Side-chain changes in a minibinder against ferrous iron transport protein A

The starting design was a helical minibinder of 93 residues, modelled with its fifth helix lying against ferrous iron transport protein A and its fourth helix and the following loop touching alongside. All structures and binding outcomes described here were computed, and none was measured in an experiment.

Target sequence: MPDRNNHMTLAELRNGMRADITAMNASDPGIIRLMTLGLVEGVAVEFRNAAIGGDPIEVSVFGASVSVRLDQARQIEVSPLEP

Starting binder sequence: HNLKELSDEDIKEILKVAFKSKLAIFLDEFLKSDEAEEKLSMPPEEYVDKVIEALEEIVEIPETVKRLKNLKSEKQINAYIEATVKFVMIELQ

Folding the sequences together gives this model.
């Protein structure tokens, strides 16, 4: 589900992918909660897993796992990192 | 003056001060707004006390200092601090 503006979101990370957070919707309380866990602009995240059905996803931030629902992940823009 | 050069206890004290400074600004804005009367479930004095207590508890969680040490810029640190204060303010309304 990439958007027409060529923006990749956290919801599009897949196994083996890492990315830097480039923007996020800081007005949504769910996004604010994720920011308290270290998901802020400029921070690297790595895809770990997805639940059955693909939602939520699990990402790594500073070596710790964070569970992110897809409707929140779509609000977090990322830039892929090379392996 | 990198955070990684400070003891964990020094970092906790810096964080307590930073949280209270941000809280003072956000409280002034919130309590002056019409929003406070609509959203608060308790008297403002009780709300302020509970927010301060929650922020102090967050400082004592080991992951808090670890996250702070991994942030590489003042902009990231400020974003983390502001988000944490806002989160606690929202959760306790």

Along the binder's fifth helix, Lys75 formed a salt bridge with target Glu41, while Gln76 and Ala79 rested against target Val40. Further along, Tyr80 met target Thr36, Ala83 faced target Met35, and Phe87 lay across Ile32, Arg33 and Thr36 of a target helix. From the fourth helix, Arg67 leaned on target Leu37 and hydrogen-bonded to its backbone. Binder Asn70 and the loop residue Leu71 both touched target Phe62. Every substitution below was made in the binder, and each mutant was built on and compared with the best design so far, called the reference.

Ala24Pro + Val51Met + Leu68Phe was predicted to strengthen binding. These positions, in the first, third and fourth helices, had no steady contact with the target before or after the change. Elsewhere, binder Ile90 gained a contact with target Pro29. The substitutions may have adjusted how the binder's helices sat together, but that is an inference, and none of them could be credited individually. All three were carried forward in the new reference.

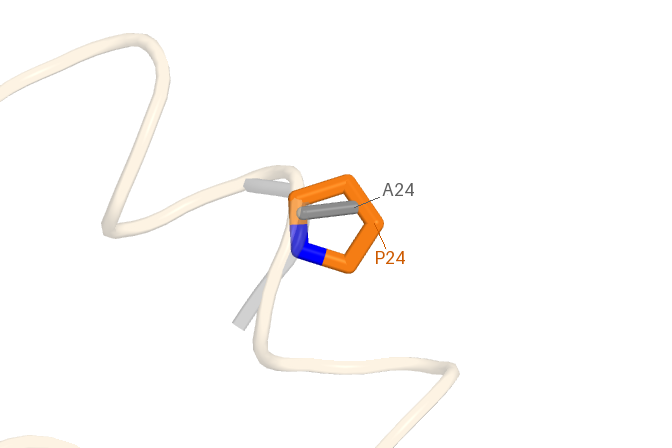
Ala24Pro is shown with the old side chain in gray and the new one in orange, with no target residue (blue in the close-ups) near enough to be drawn. Here and below, any dashes link polar atoms that lie close in one sampled model; the text goes by what most predictions agree on, which may be fewer bonds.

With Arg67Phe + Leu71Ile + Ile90Glu, computed binding went down sharply. In the reference, Arg67 touched target Leu37 and Phe62, Leu71 also touched Phe62, and Ile90 met target Pro29. The mutant could not be placed reliably on the target, so its contacts were unknown. A charge beside the nonpolar proline ring or a changed fit around Phe62 could each have contributed. The reference was kept.

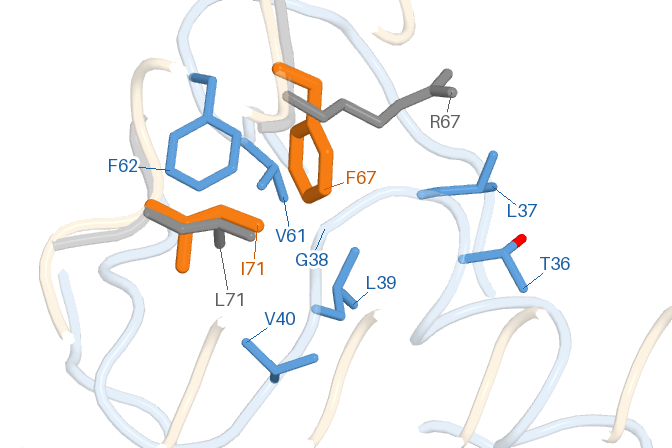
Arg67Phe and Leu71Ile are overlaid on the reference pose near target Leu37, Val40 and Phe62.

Asn70Tyr + Gln76Leu + Thr84Met was computed to be highly unfavorable and was set aside. Asn70 had touched target Phe62, and Thr84, in the fifth helix, had only grazed target Thr36. Gln76 had rested on target Val40 while hydrogen-bonding to the backbone of target Gly42, a bond that a leucine side chain cannot make. That loss was a plausible cause, but two larger side chains arrived with it and no dependable bound model emerged.

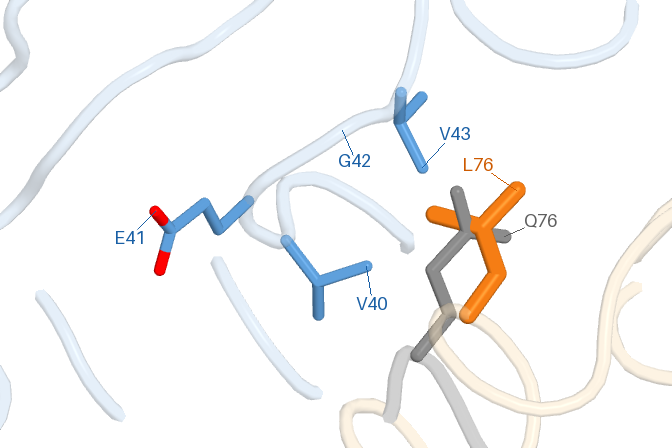
Gln76Leu is shown beside target Val40, Glu41, Gly42 and Val43.

Ile90Trp was predicted to weaken binding greatly. Isoleucine, near the end of the fifth helix, had touched target Pro29. Tryptophan kept that contact and also reached target Ile32, so the contacts alone did not explain the result. Perhaps the bulky indole kept the rest of the helix from settling as well, since touching more of a target need not mean fitting it better. Ile90 stayed.

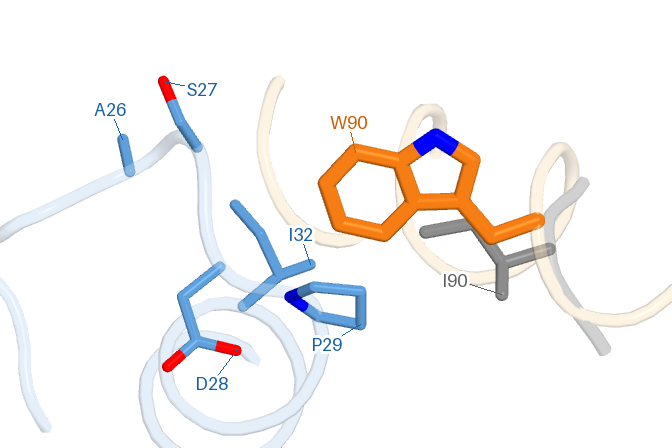
Ile90Trp is shown with target Ala26, Ser27, Asp28, Pro29 and Ile32.

For Ala83Ser, computed binding fell steeply. Both alanine and serine sat against target Met35, so the partner was unchanged and the chemical difference was a single hydroxyl group. A hydroxyl pressed against a nonpolar side chain gives up hydrogen bonds to water with little in return. That cost, or simply the added volume in a tight spot, probably accounted for the loss. Alanine was retained.

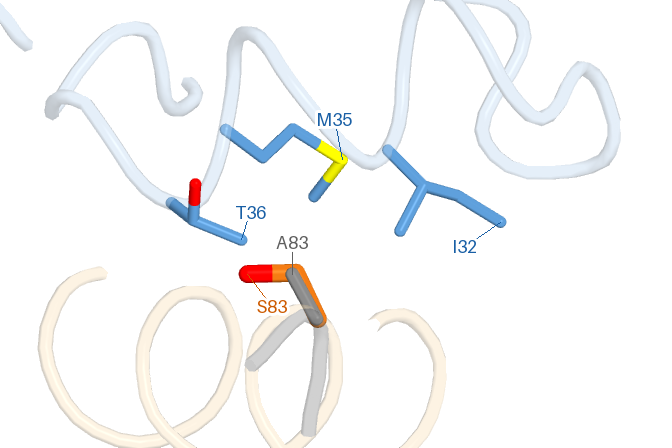
Ala83Ser is shown with target Ile32, Met35 and Thr36.

Phe87Met was computed to be unfavorable and was not kept. Methionine reached the same target residues as phenylalanine, namely Ile32, Arg33 and Thr36. Both side chains are hydrophobic, so the likely difference was shape: a flat, rigid ring can cover the side of a helix while giving up less freedom of movement than a flexible chain.

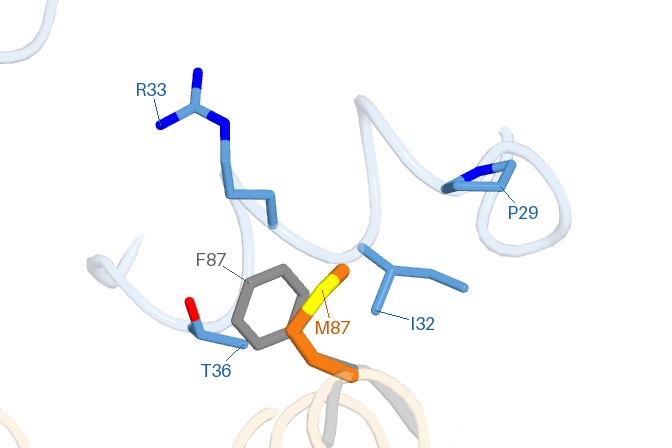
Phe87Met is shown with target Pro29, Ile32, Arg33 and Thr36.

Ala83Glu was predicted to weaken binding severely. Where alanine had fitted against target Met35, glutamate left the binder without a credible position on the target. It is both longer and charged, so the result agreed with the reading suggested by serine, that this was a cramped, nonpolar site. The reference was unchanged.

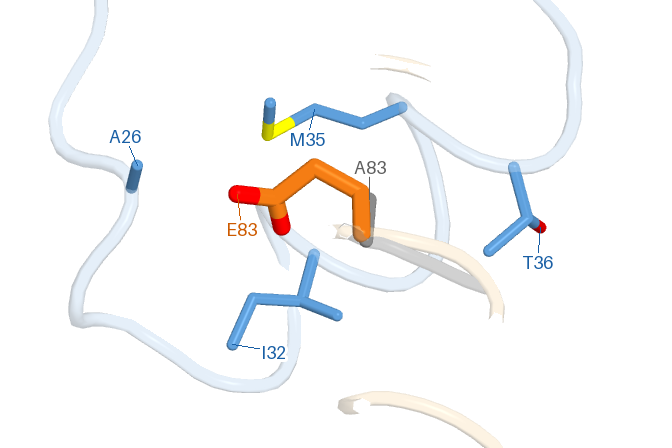
Ala83Glu is superimposed on the reference pose beside target Ala26, Ile32, Met35 and Thr36.

Gln76Leu on its own sent computed binding far down. Leucine might seem a natural partner for target Val40, but glutamine had supplied both that contact and the hydrogen bond to the backbone of target Gly42. The mutant gave no trustworthy complex. This substitution was therefore enough by itself to cause a large predicted loss, plausibly by removing the polar tip, and Gln76 stayed.

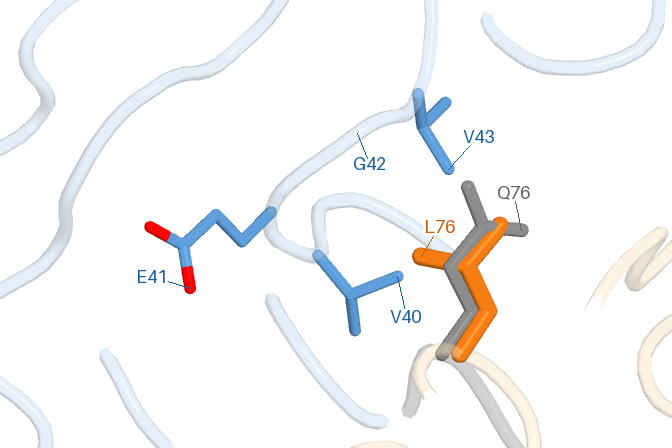
Gln76Leu is shown against the target stretch from Val40 to Val43.

Phe87Tyr left computed binding about the same. Tyrosine kept the contacts with target Arg33 and Thr36 but lost the one with Ile32. Methionine had kept Ile32 and still fared worse, which suggested that an aromatic ring mattered more here than that particular contact. With no clear gain, the reference kept Phe87.

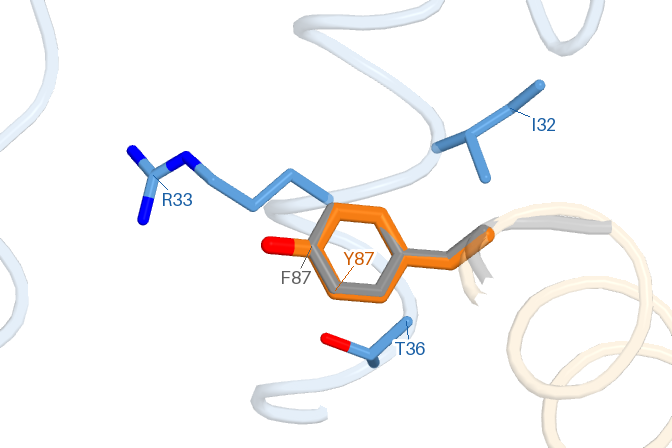
Phe87Tyr is shown with target Ile32, Arg33 and Thr36.

Tyr80Ile + Ala83Arg + Phe87Asp was computed to be very unfavorable and was discarded. The original residues had together covered Ile32, Arg33, Met35 and Thr36 on the target helix, and no reliable arrangement replaced theirs. Aspartate might in principle pair with target Arg33, but this mutant also removed two aromatic rings and put a long, charged side chain in alanine's place. Their separate effects could not be told apart.

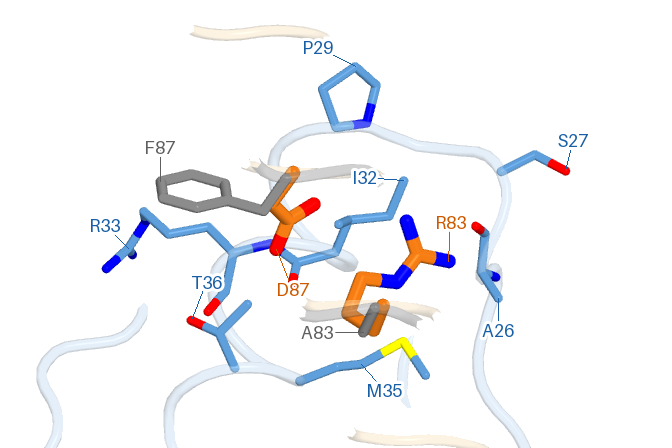
Phe87Asp and Ala83Arg are overlaid on the reference pose near target Ile32, Arg33, Met35 and Thr36.

Gln76Asn was predicted to weaken binding by a wide margin. Glutamine had reached target Val40 and the Gly42 backbone, whereas the mutant's placement was too uncertain to assign contacts. Asparagine carries the same amide on a chain one carbon shorter. Taken with the leucine result, this implied that the position needed both a hydrogen-bonding group and the length to deliver it. Glutamine was retained.

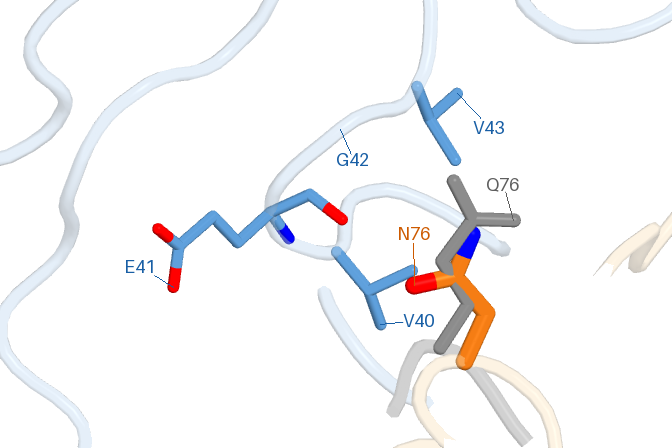
Gln76Asn is shown beside target Val40, Glu41, Gly42 and Val43.

With Tyr80Glu + Ala83Thr + Ile90Leu, computed binding dropped heavily. The replaced residues had touched target Thr36, Met35 and Pro29, respectively, and the mutant found no convincing fit. Threonine brought a hydroxyl and extra bulk to the site where serine had done poorly, making it a reasonable suspect, although the other substitutions could also have contributed. None was carried forward.

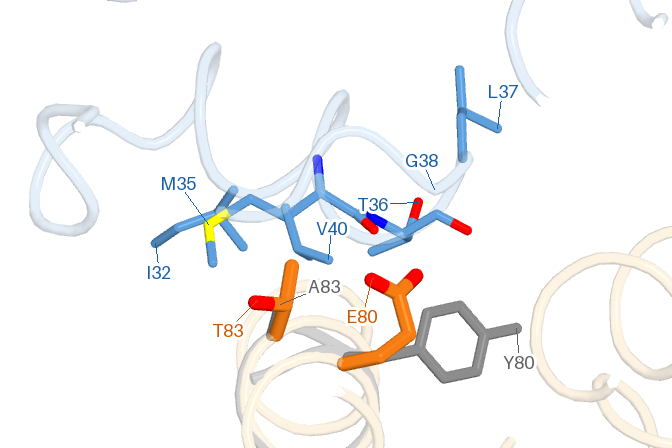
Tyr80Glu and Ala83Thr are superimposed on the reference pose near target Ile32, Met35, Thr36 and Val40.

Leu71Val + Gln76Leu + Phe87Thr was computed to be strongly unfavorable, so the reference stood. The substitutions shortened the loop side chain that had met target Phe62, removed the amide that had bonded to target Gly42, and took the ring off the target helix. New contacts could not be established. Since Gln76Leu alone had caused a large predicted loss, little could be learned about the other two.

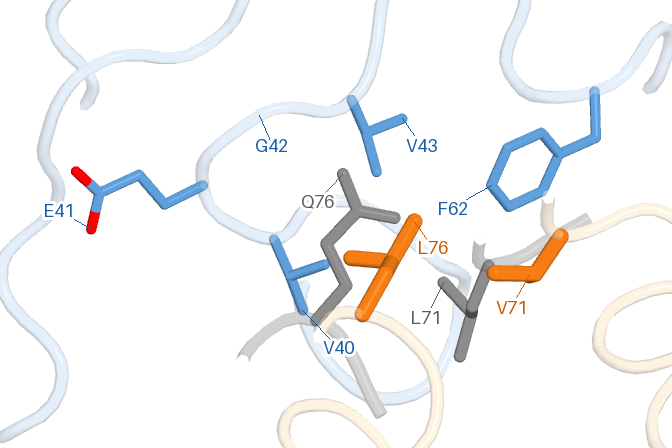
Gln76Leu and Leu71Val are overlaid on the reference pose with target Val40 through Val43 and Phe62.

Tyr80Lys + Ala83Phe + Lys86His was predicted to weaken binding drastically. These fifth-helix positions had met target Thr36, Met35 and Ile32, respectively, but the mutant had no well-defined bound position. Phenylalanine often pairs well with methionine, yet a space suited to alanine probably could not hold a ring. Its role was not isolated, and all three substitutions were dropped.

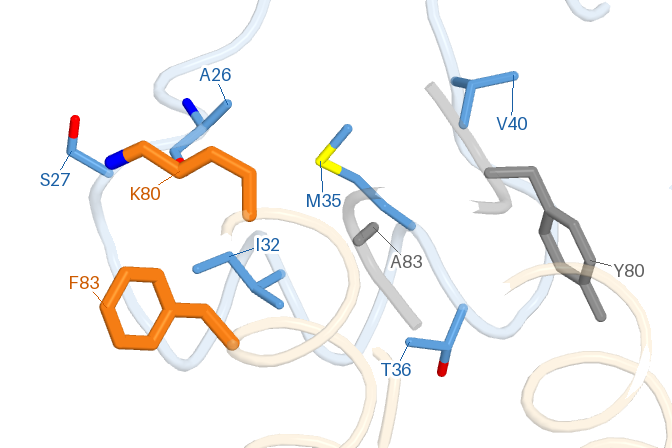
Tyr80Lys and Ala83Phe are superimposed on the reference pose near target Ile32, Met35, Thr36 and Val40.

With Ile77Arg, computed binding went up. Position 77 lay in the fifth helix next to Gln76, but neither isoleucine nor arginine made a lasting contact with the target, so the contacts offered no explanation. An effect on the helix itself or on the binder's overall charge was possible. Arg77 joined the three earlier substitutions in the new reference.

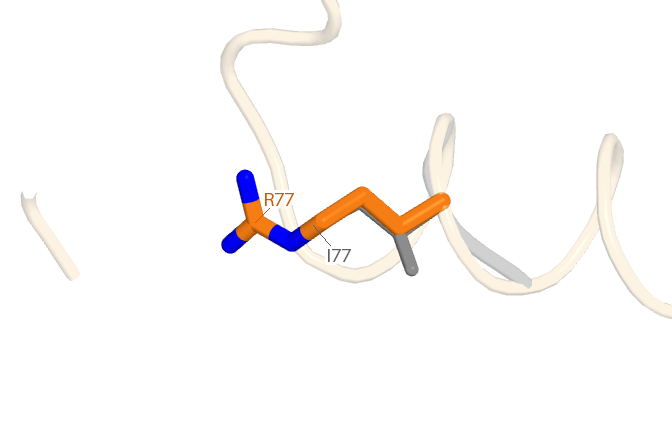
Ile77Arg is shown with no target residue close enough to be drawn.

Gln76His + Ala79Ile + Ala83Met was computed to be highly unfavorable against that reference and was not adopted. Gln76 and Ala79 had shared target Val40, with Gln76 also bonding to target Gly42, and Ala83 had faced target Met35. The mutant could not be positioned with confidence. Enlarging both alanines may have held the helix away from the target, and histidine may not have reproduced glutamine's hydrogen bond.

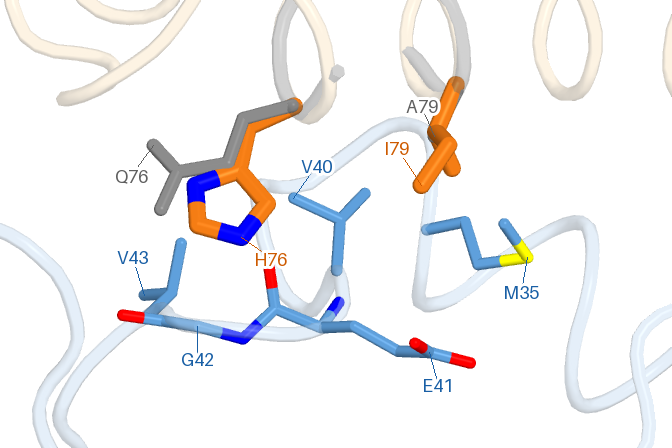
Gln76His and Ala79Ile are overlaid on the reference pose with target Met35 and Val40 through Val43.

Asn70Tyr + Gln76Leu + Ile90Met was predicted to weaken binding greatly. In the reference, Asn70 met target Phe62, Gln76 met target Val40 and Gly42, and Ile90 met target Pro29. The mutant yielded no dependable complex for comparison. Gln76Leu could have accounted for the loss, leaving the effects of Tyr70 and Met90 unresolved. The reference was kept.

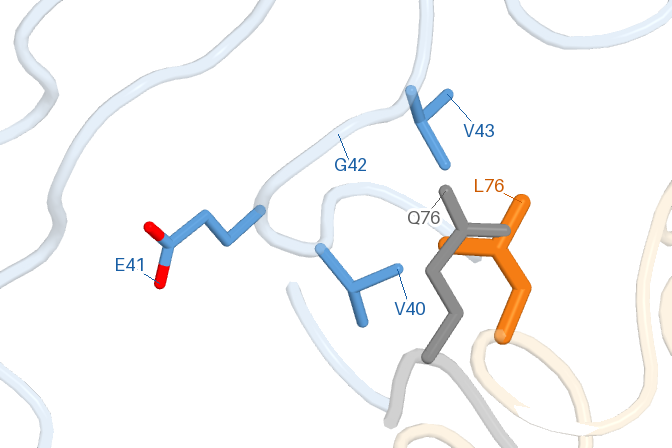
Gln76Leu is shown with target Val40, Glu41, Gly42 and Val43.

The best design overall was Ala24Pro + Val51Met + Leu68Phe + Ile77Arg. It had a confidently modelled interface and was predicted to bind more strongly than the start, although none of its substitutions made steady contact with the target.

Final binder sequence: HNLKELSDEDIKEILKVAFKSKLPIFLDEFLKSDEAEEKLSMPPEEYVDKMIEALEEIVEIPETVKRFKNLKSEKQRNAYIEATVKFVMIELQ

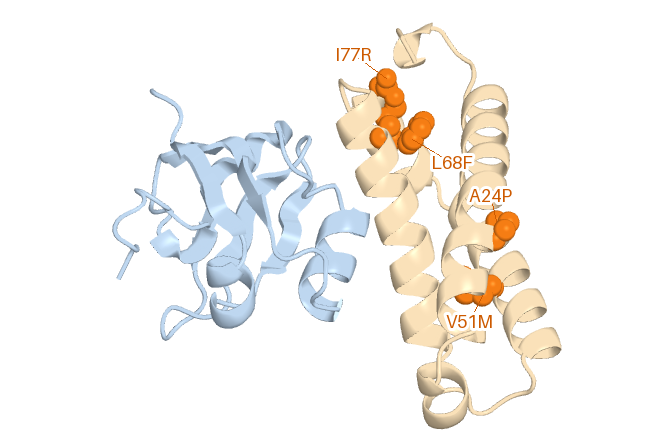
The whole final complex is shown with the target in pale blue, the binder in pale orange and the side chains that differ from the start as orange spheres.

Against this target, the predictions favored a binder helix lying close along the surface from target Pro29 to Gly42. The clearest preferences were for glutamine at binder position 76, able to reach the target Gly42 backbone, and small, nonpolar alanine at 83 against target Met35. They also favored an aromatic ring at 87, either phenylalanine or tyrosine, over target Arg33 and Thr36, and isoleucine over tryptophan at 90 beside target Pro29.

The rest of the modelled interface paired binder Arg67 with target Leu37, Asn70 and Leu71 with target Phe62, Lys75 with target Glu41, Ala79 with target Val40, Tyr80 with target Thr36, and Lys86 with target Ile32. None of these binder residues was changed alone, so their requirements were less certain. Overall, the predictions favored preserving this face and seeking gains at positions outside direct contact, while avoiding a shorter or nonpolar side chain at 76, added bulk or polarity at 83, loss of the ring at 87, and a very large residue at 90.